User: An aspartate juts from a helix of my target, a YCII-related domain-containing protein, beside a small hydrophobic patch. I have a 69-residue minibinder for that site.

Target: MFIVTLTYIRPVEEIDAHMEAHVAWLRRHYESSLFVASGRQVPRVGGVILARSGDRAALEAVLAEDPFAQHKLARIDIVEFTPSMTAPGAEALKSI

Starting binder: SKQEEIDTKYFNYTIRLSRKYKKKGGSEVSFDLAMFEVETAIDVARMQKGKTRKRWLKKARKLKREIES

In silico complex, binder last:
Amino acid sequence: MFIVTLTYIRPVEEIDAHMEAHVAWLRRHYESSLFVASGRQVPRVGGVILARSGDRAALEAVLAEDPFAQHKLARIDIVEFTPSMTAPGAEALKSI
Amino acid sequence: SKQEEIDTKYFNYTIRLSRKYKKKGGSEVSFDLAMFEVETAIDVARMQKGKTRKRWLKKARKLKREIES
Repeated sequence: MFIVTLTYIRPVEEIDAHMEAHVAWLRRHYESSLFVASGRQVPRVGGVILARSGDRAALEAVLAEDPFAQHKLARIDIVEFTPSMTAPGAEALKSI
Repeated sequence: SKQEEIDTKYFNYTIRLSRKYKKKGGSEVSFDLAMFEVETAIDVARMQKGKTRKRWLKKARKLKREIES
């Protein structure tokens, strides 16, 4: 599965001008089941997206369509890992 | 202090954005945005101390309940 971090490189007000489009993009990829979870970093310096296992190049193409990427508002970093250990009740992460 | 000024401006801005998206309504995207902003306001409030922490948490948690209702 993939951990995607978005690190803001522009002021928050400029990020917020694109938030509606960004969330609409997120929702499309939740609908396809590519995205498993997402949220803001604490403190708000960016966001995190958890994406299901699959083709890294396909994920990169999807991330390139993010309004935050298209407007150069965030640096995007991708880590792929295998969730081989989970807490009880989170075993579904091994099947994603 | 400078950090307290930054946090106050950010908390107030974040609350205003949450209310804007709540009022706009009419879509799942607007609901998500209202929730993102109010949860960010709660995070900022939790970093405060004393009366400020209590006052900001009360305000932000009330708004969150209104969005969820």

How do they meet?

Expert: Everything here, structures and binding outcomes alike, is computed rather than measured. The aspartate is the target's D16, which meets binder helix 1. Binder helix 2 covers the target's M19, V23 and A24 and reaches its R27, R40 and V42. Each variant is made from and compared with the running best, initially your starting binder.

User: Binder Y21, in helix 1, grazes target D16, M19 and E20. Is predicted binding better after Y21→F, or not?

Expert: Not. It's predicted to be worse, so tyrosine stays. The variant has no reliable pose, but since only a hydroxyl is removed, a polar group on the ring may suit these acidic surroundings.

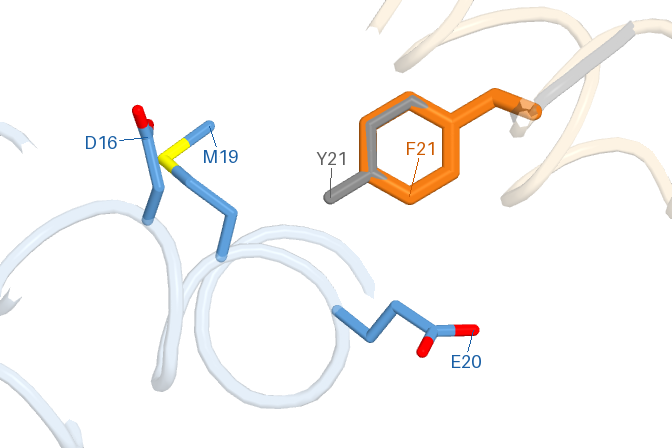
Y21→F is laid onto the earlier pose, with the old side chain gray, the new one orange, and target D16, M19 and E20 blue. The close-ups each come from a single predicted structure, whose polar contacts are dashed; the text goes by what most predictions agree on, which may be fewer bonds.

User: In helix 1, binder Y13 hydrogen-bonds to target D16, and binder K24 forms a salt bridge with target E20. Is the target predicted to be bound less tightly after Y13→E and K24→E?

Expert: Yes, less tightly in the prediction, and the binder's placement is uncertain. Both mutations put acids opposite acids, so repulsion is plausible, though their effects can't be separated.

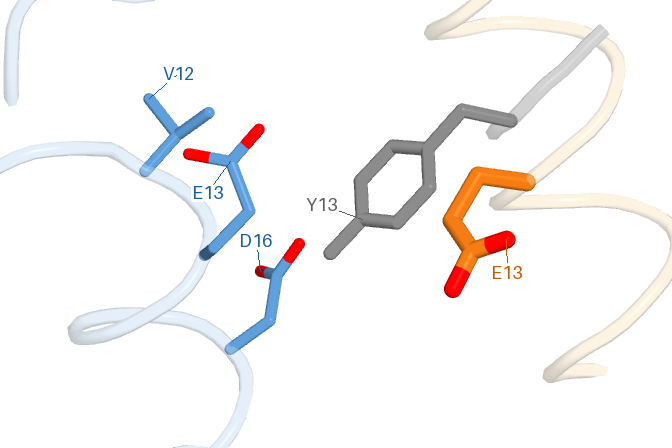
Y13→E is shown with target V12, E13 and D16.

User: Binder Y10, in helix 1, only brushes target V12 and R44. Is it true that Y10→I would leave modelled binding unaffected?

Expert: Yes, it is modelled as essentially unaffected. Isoleucine finds no lasting contact, and there is apparently little to lose here. The running best keeps Y10.

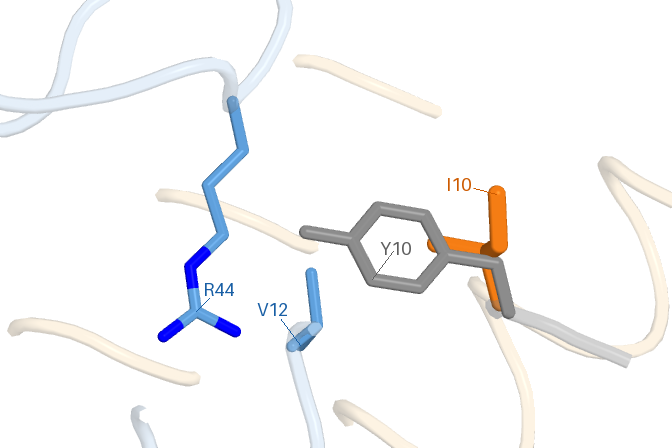
Y10→I is shown with target V12 and R44.

User: Binder T14, a turn further along, has no stable contact with the target. Is T14→Y expected to be affinity-enhancing or affinity-reducing?

Expert: Expected to be strongly enhancing, and this becomes the running best. The tyrosine rests against target R44, as binder T40 now does, and binder Y10 gains a hydrogen bond to target E13. The ring probably spans a gap that threonine cannot, and aromatic faces pair well with arginine.

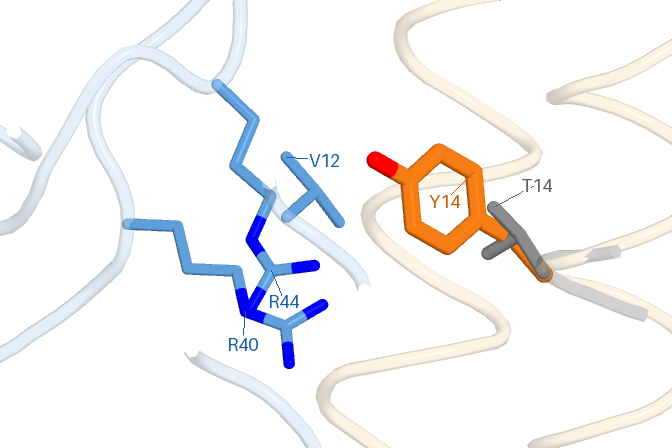
T14→Y is shown with target V12, R40 and R44.

User: Binder Y13 now lies against target E13 while bonding to D16. Binder E37, in helix 2, pairs with target R40 but sits near the like-charged D16. Do Y13→F and E37→L impair predicted binding?

Expert: Yes, predicted binding is severely impaired, and no trustworthy pose emerges. Stripping polar groups from both positions may leave target D16 and R40 without partners, but neither mutation can be blamed alone.

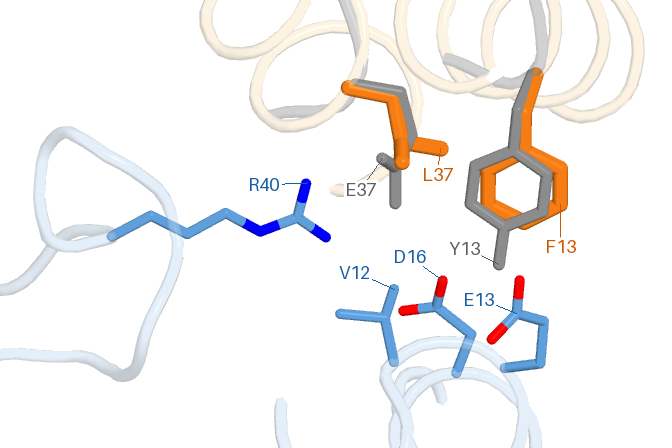
Y13→F and E37→L are laid onto the earlier pose beside target V12, E13, D16 and R40.

User: Binder D43, in helix 2, sits against V42 in a target loop. Verdict on D43→L?

Expert: Predicted to be highly detrimental. Leucine still touches target V42, but binder Y14 and T40 lose target R44, and binder M47 loses target P43. Although leucine looks a natural partner for valine, it seems to disturb how the binder sits along the loop.

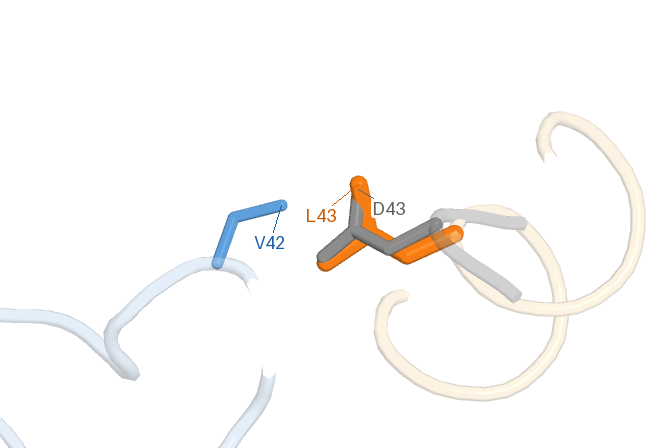
D43→L is shown with target V42.

User: Binder Y21 now rests on target E20. Binder D32, in helix 2, touches target V23 and forms a salt bridge with R27. Is predicted binding better after Y21→N and D32→V, or not?

Expert: Not. It's predicted to be far worse, with no dependable placement. The cause could be the missing ring, the missing charge pair, or both.

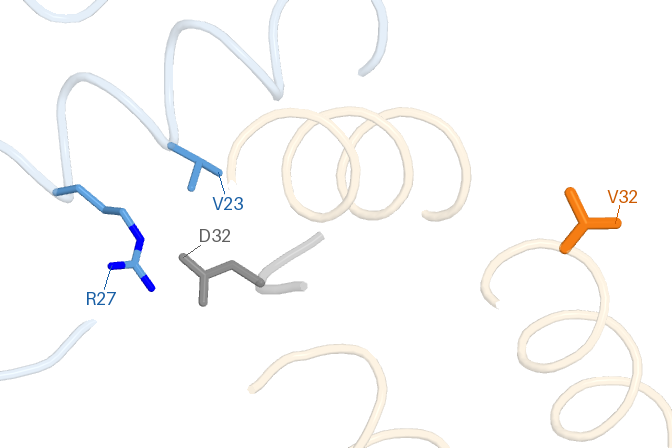
D32→V is laid onto the earlier pose beside target V23 and R27.

User: Binder K9, in helix 1, just reaches target E13. Should I expect the target to be bound less tightly after K9→V?

Expert: No, expect about equally tight binding. Valine makes no persistent contact, which suggests the lysine's charge adds little at this edge of the site. The running best keeps K9.

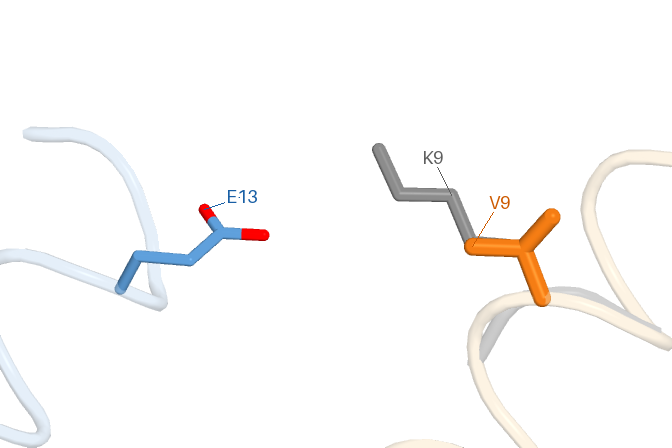
K9→V is shown with target E13.

User: In helix 2, binder E28 lies along target R27 in a salt bridge, and binder D43 touches target V42. Is it true that E28→W and D43→Y would leave modelled binding unaffected?

Expert: No, modelled binding would drop sharply. The pose is too uncertain to read. Tryptophan cannot replace the salt bridge, and large rings at both ends of the contact surface may be hard to accommodate.

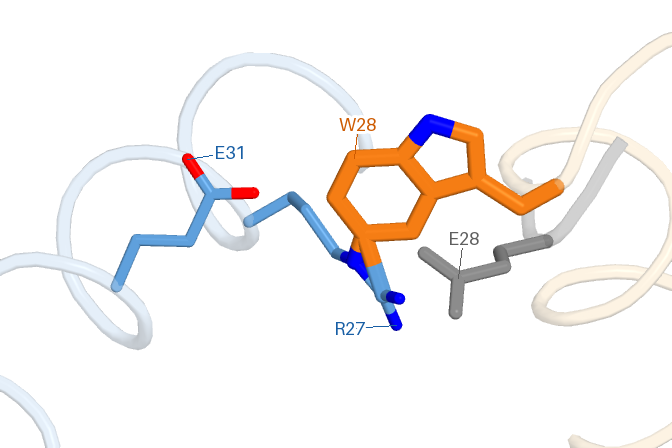
E28→W is shown with target R27 and E31.

User: Binder Y13 contacts target E13 and hydrogen-bonds to D16. Is Y13→H alone expected to enhance or reduce affinity?

Expert: Expected to reduce it. Histidine only skims target D16, binder Y10 loses its bond to target E13, and binder T40 leaves target R44. Binder E28 also comes near the like-charged target E31. The shorter side chain probably lacks tyrosine's reach, letting the binder shift.

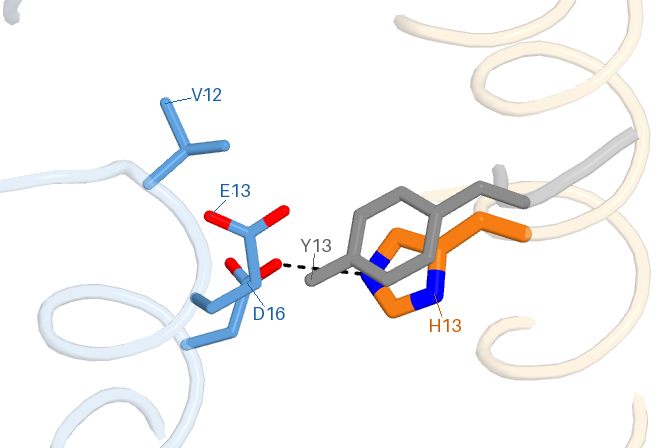
Y13→H is shown with target V12, E13 and D16.

User: Binder F36, midway along helix 2, leans on target V23. Does F36→R impair predicted binding?

Expert: Yes, predicted binding is impaired. Arginine hydrogen-bonds to target S38 but lies near the positive target R40, and binder Y21 loses target E20. The new bond apparently doesn't repay the repulsion and lost hydrophobic contact.

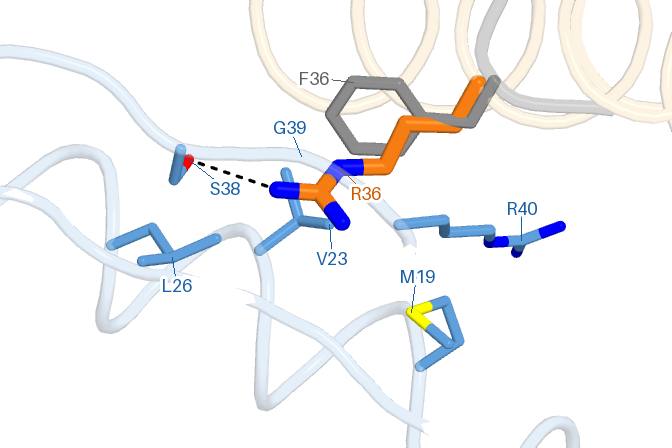
F36→R is shown with target M19, V23, L26, S38, G39 and R40.

User: Binder V29, in helix 2, covers target V23 and A24, while binder E37 pairs with target R40 near D16. Verdict on V29→L with E37→Q?

Expert: Strongly detrimental in the prediction, despite how conservative both look. No convincing pose shows why. Leucine may fit the patch poorly, or glutamine may give up the salt bridge with nothing in return.

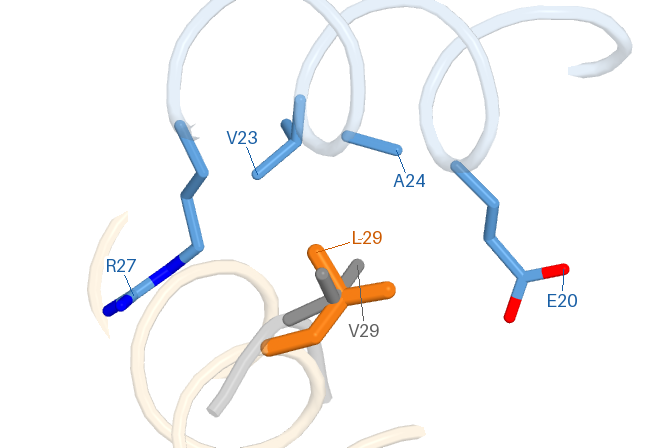
V29→L is laid onto the earlier pose beside target E20, V23, A24 and R27.

User: Binder L33, in helix 2, nestles among target M19, E20 and V23. Is predicted binding better after L33→F, or not?

Expert: Not. It's predicted to be much worse, and the binder can't be placed reliably. Leucine probably fills this central space already, so a rigid ring may hold the surfaces apart.

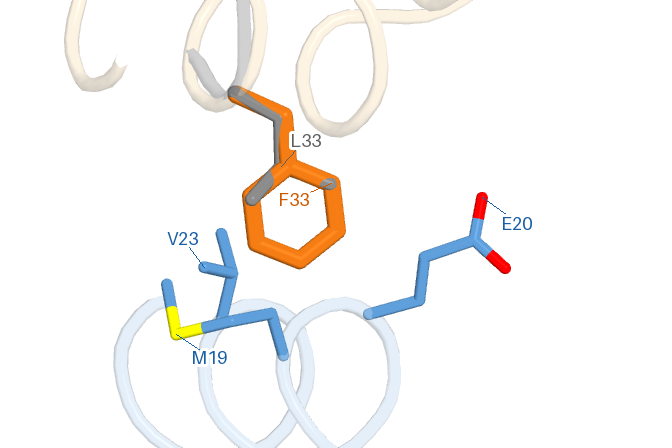
L33→F is laid onto the earlier pose beside target M19, E20 and V23.

User: Binder Y21 rests on target E20. Is the target predicted to be bound less tightly after Y21→W?

Expert: No, more tightly in the prediction, so W21 joins Y14 in the running best. Tryptophan keeps the contact with target E20, and binder Y14 gains a hydrogen bond to target R44. A broad ring bearing a polar group may be what suits this position, which would also fit phenylalanine's poorer showing.

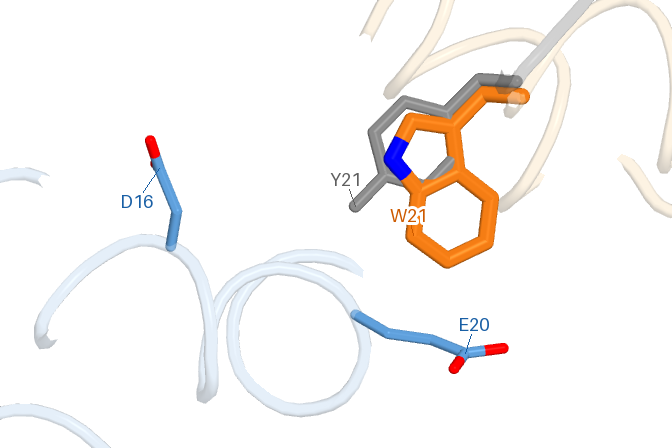
Y21→W is shown with target D16 and E20.

User: With W21 in place, binder L33 still meets target M19, E20 and V23. Is it true that L33→F would now leave modelled binding unaffected?

Expert: No, modelled binding would again drop steeply, without a credible pose. The repeat suggests a local limit on shape that the helix 1 mutation doesn't relieve.

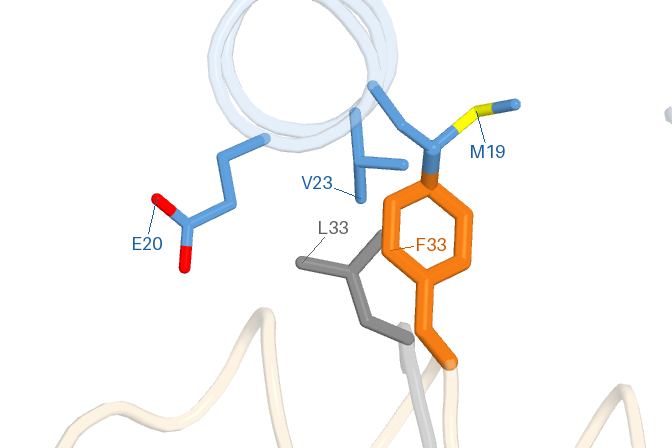
L33→F is shown with target M19, E20 and V23.

User: Binder D43 still touches target V42. Is D43→Y by itself expected to be affinity-enhancing or affinity-reducing?

Expert: Expected to be reducing. Tyrosine reaches both V42 and P43 of the target, but binder M47 loses its hold on P43. The ring may merely displace a neighbour while sacrificing a charge suited to the target's nearby arginines.

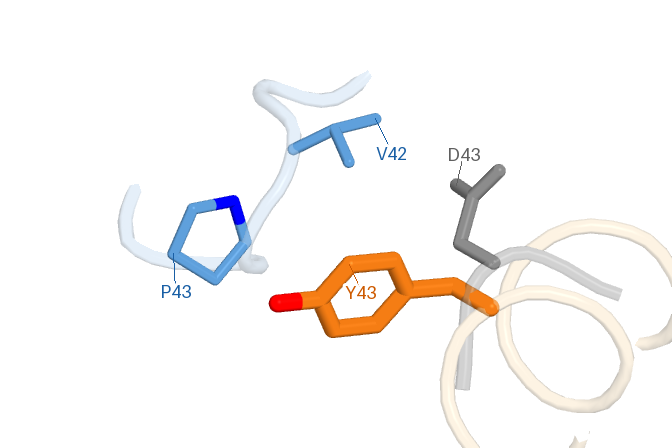
D43→Y is shown with target V42 and P43.

User: Binder Y13 engages target E13 and D16, and binder D32 engages target V23 and R27. Do Y13→R and D32→F impair predicted binding?

Expert: Yes, predicted binding is greatly impaired, and the new contacts are unresolved. Arginine could complement the target's acids but may not replace tyrosine's shape, while phenylalanine forfeits the salt bridge to target R27. Either could be responsible.

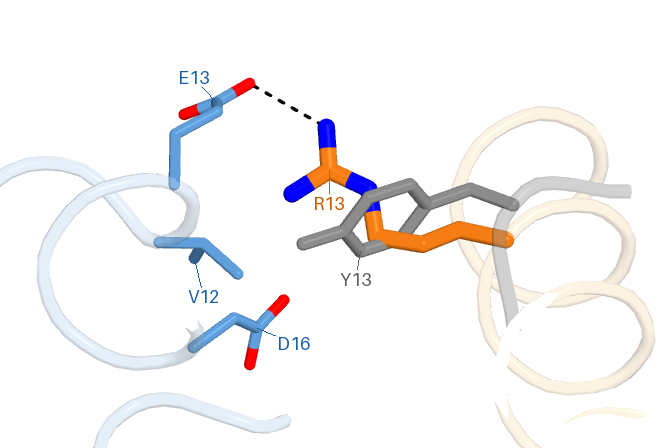
Y13→R is shown with target V12, E13 and D16.

User: Binder V29 still covers target V23 and A24, and binder E37 still pairs with target R40 close to D16. Verdict on V29→I with E37→Y?

Expert: Predicted to be beneficial, and both enter the running best. Isoleucine keeps valine's contacts, while tyrosine lies against target D16 and hydrogen-bonds to it. Binder Y10 gains contact with target V12, and binder L17 with target D16. Binder F36 trades target V23 for R40, and binder T40 loses target R44.

Replacing repulsion with a hydrogen bond plausibly outweighs the lost salt bridge, and isoleucine adds bulk while keeping valine's branching near the backbone. The credit belongs to the pair, since neither is tested alone.

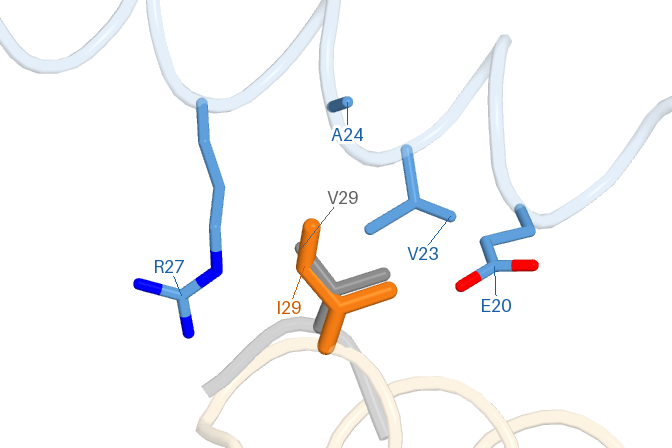
V29→I is shown with target E20, V23, A24 and R27.

User: Which design is best overall?

Expert: The one carrying T14→Y, Y21→W, V29→I and E37→Y. It is predicted to bind far better than the start, with a confidently modelled interface.

Its sequence: SKQEEIDTKYFNYYIRLSRKWKKKGGSEISFDLAMFYVETAIDVARMQKGKTRKRWLKKARKLKREIES

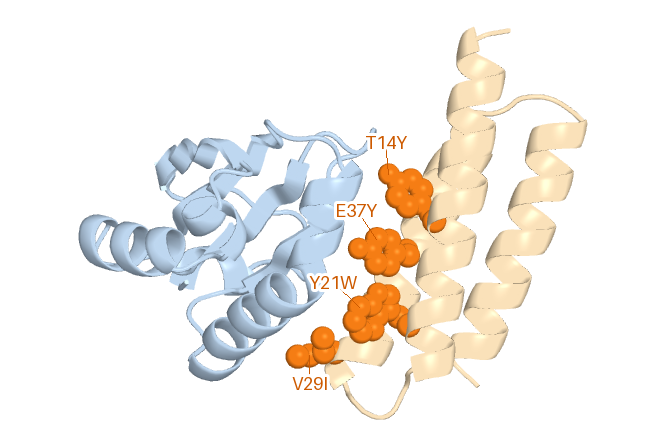
The whole final complex is shown with the target pale blue, the binder pale orange, and side chains that differ from the start as orange spheres.

User: What does this target want from a binder?

Expert: The predictions favor aromatic rings with polar groups against its charged residues: binder Y13 and Y37 at target D16, binder Y14 at target R44, and binder W21 at target E20. Over the target's M19, V23 and A24, they favor closely fitted aliphatic side chains, binder I29 and L33, with F36 alongside. Acids face the other arginines in the final model: binder E28 and D32 at target R27, and binder E39 and D43 at target R40, which also takes a hydrogen bond from binder T40.

Binder positions 9 and 10 tolerate the mutations tried, though Y10 is tested only before it gains its contacts. The predictions disfavor phenylalanine at binder position 21 or 33, histidine at 13, arginine at 36, and leucine or tyrosine at 43. Less directly, the paired mutations argue against placing acids opposite target D16 and E20 or removing those that meet target R27.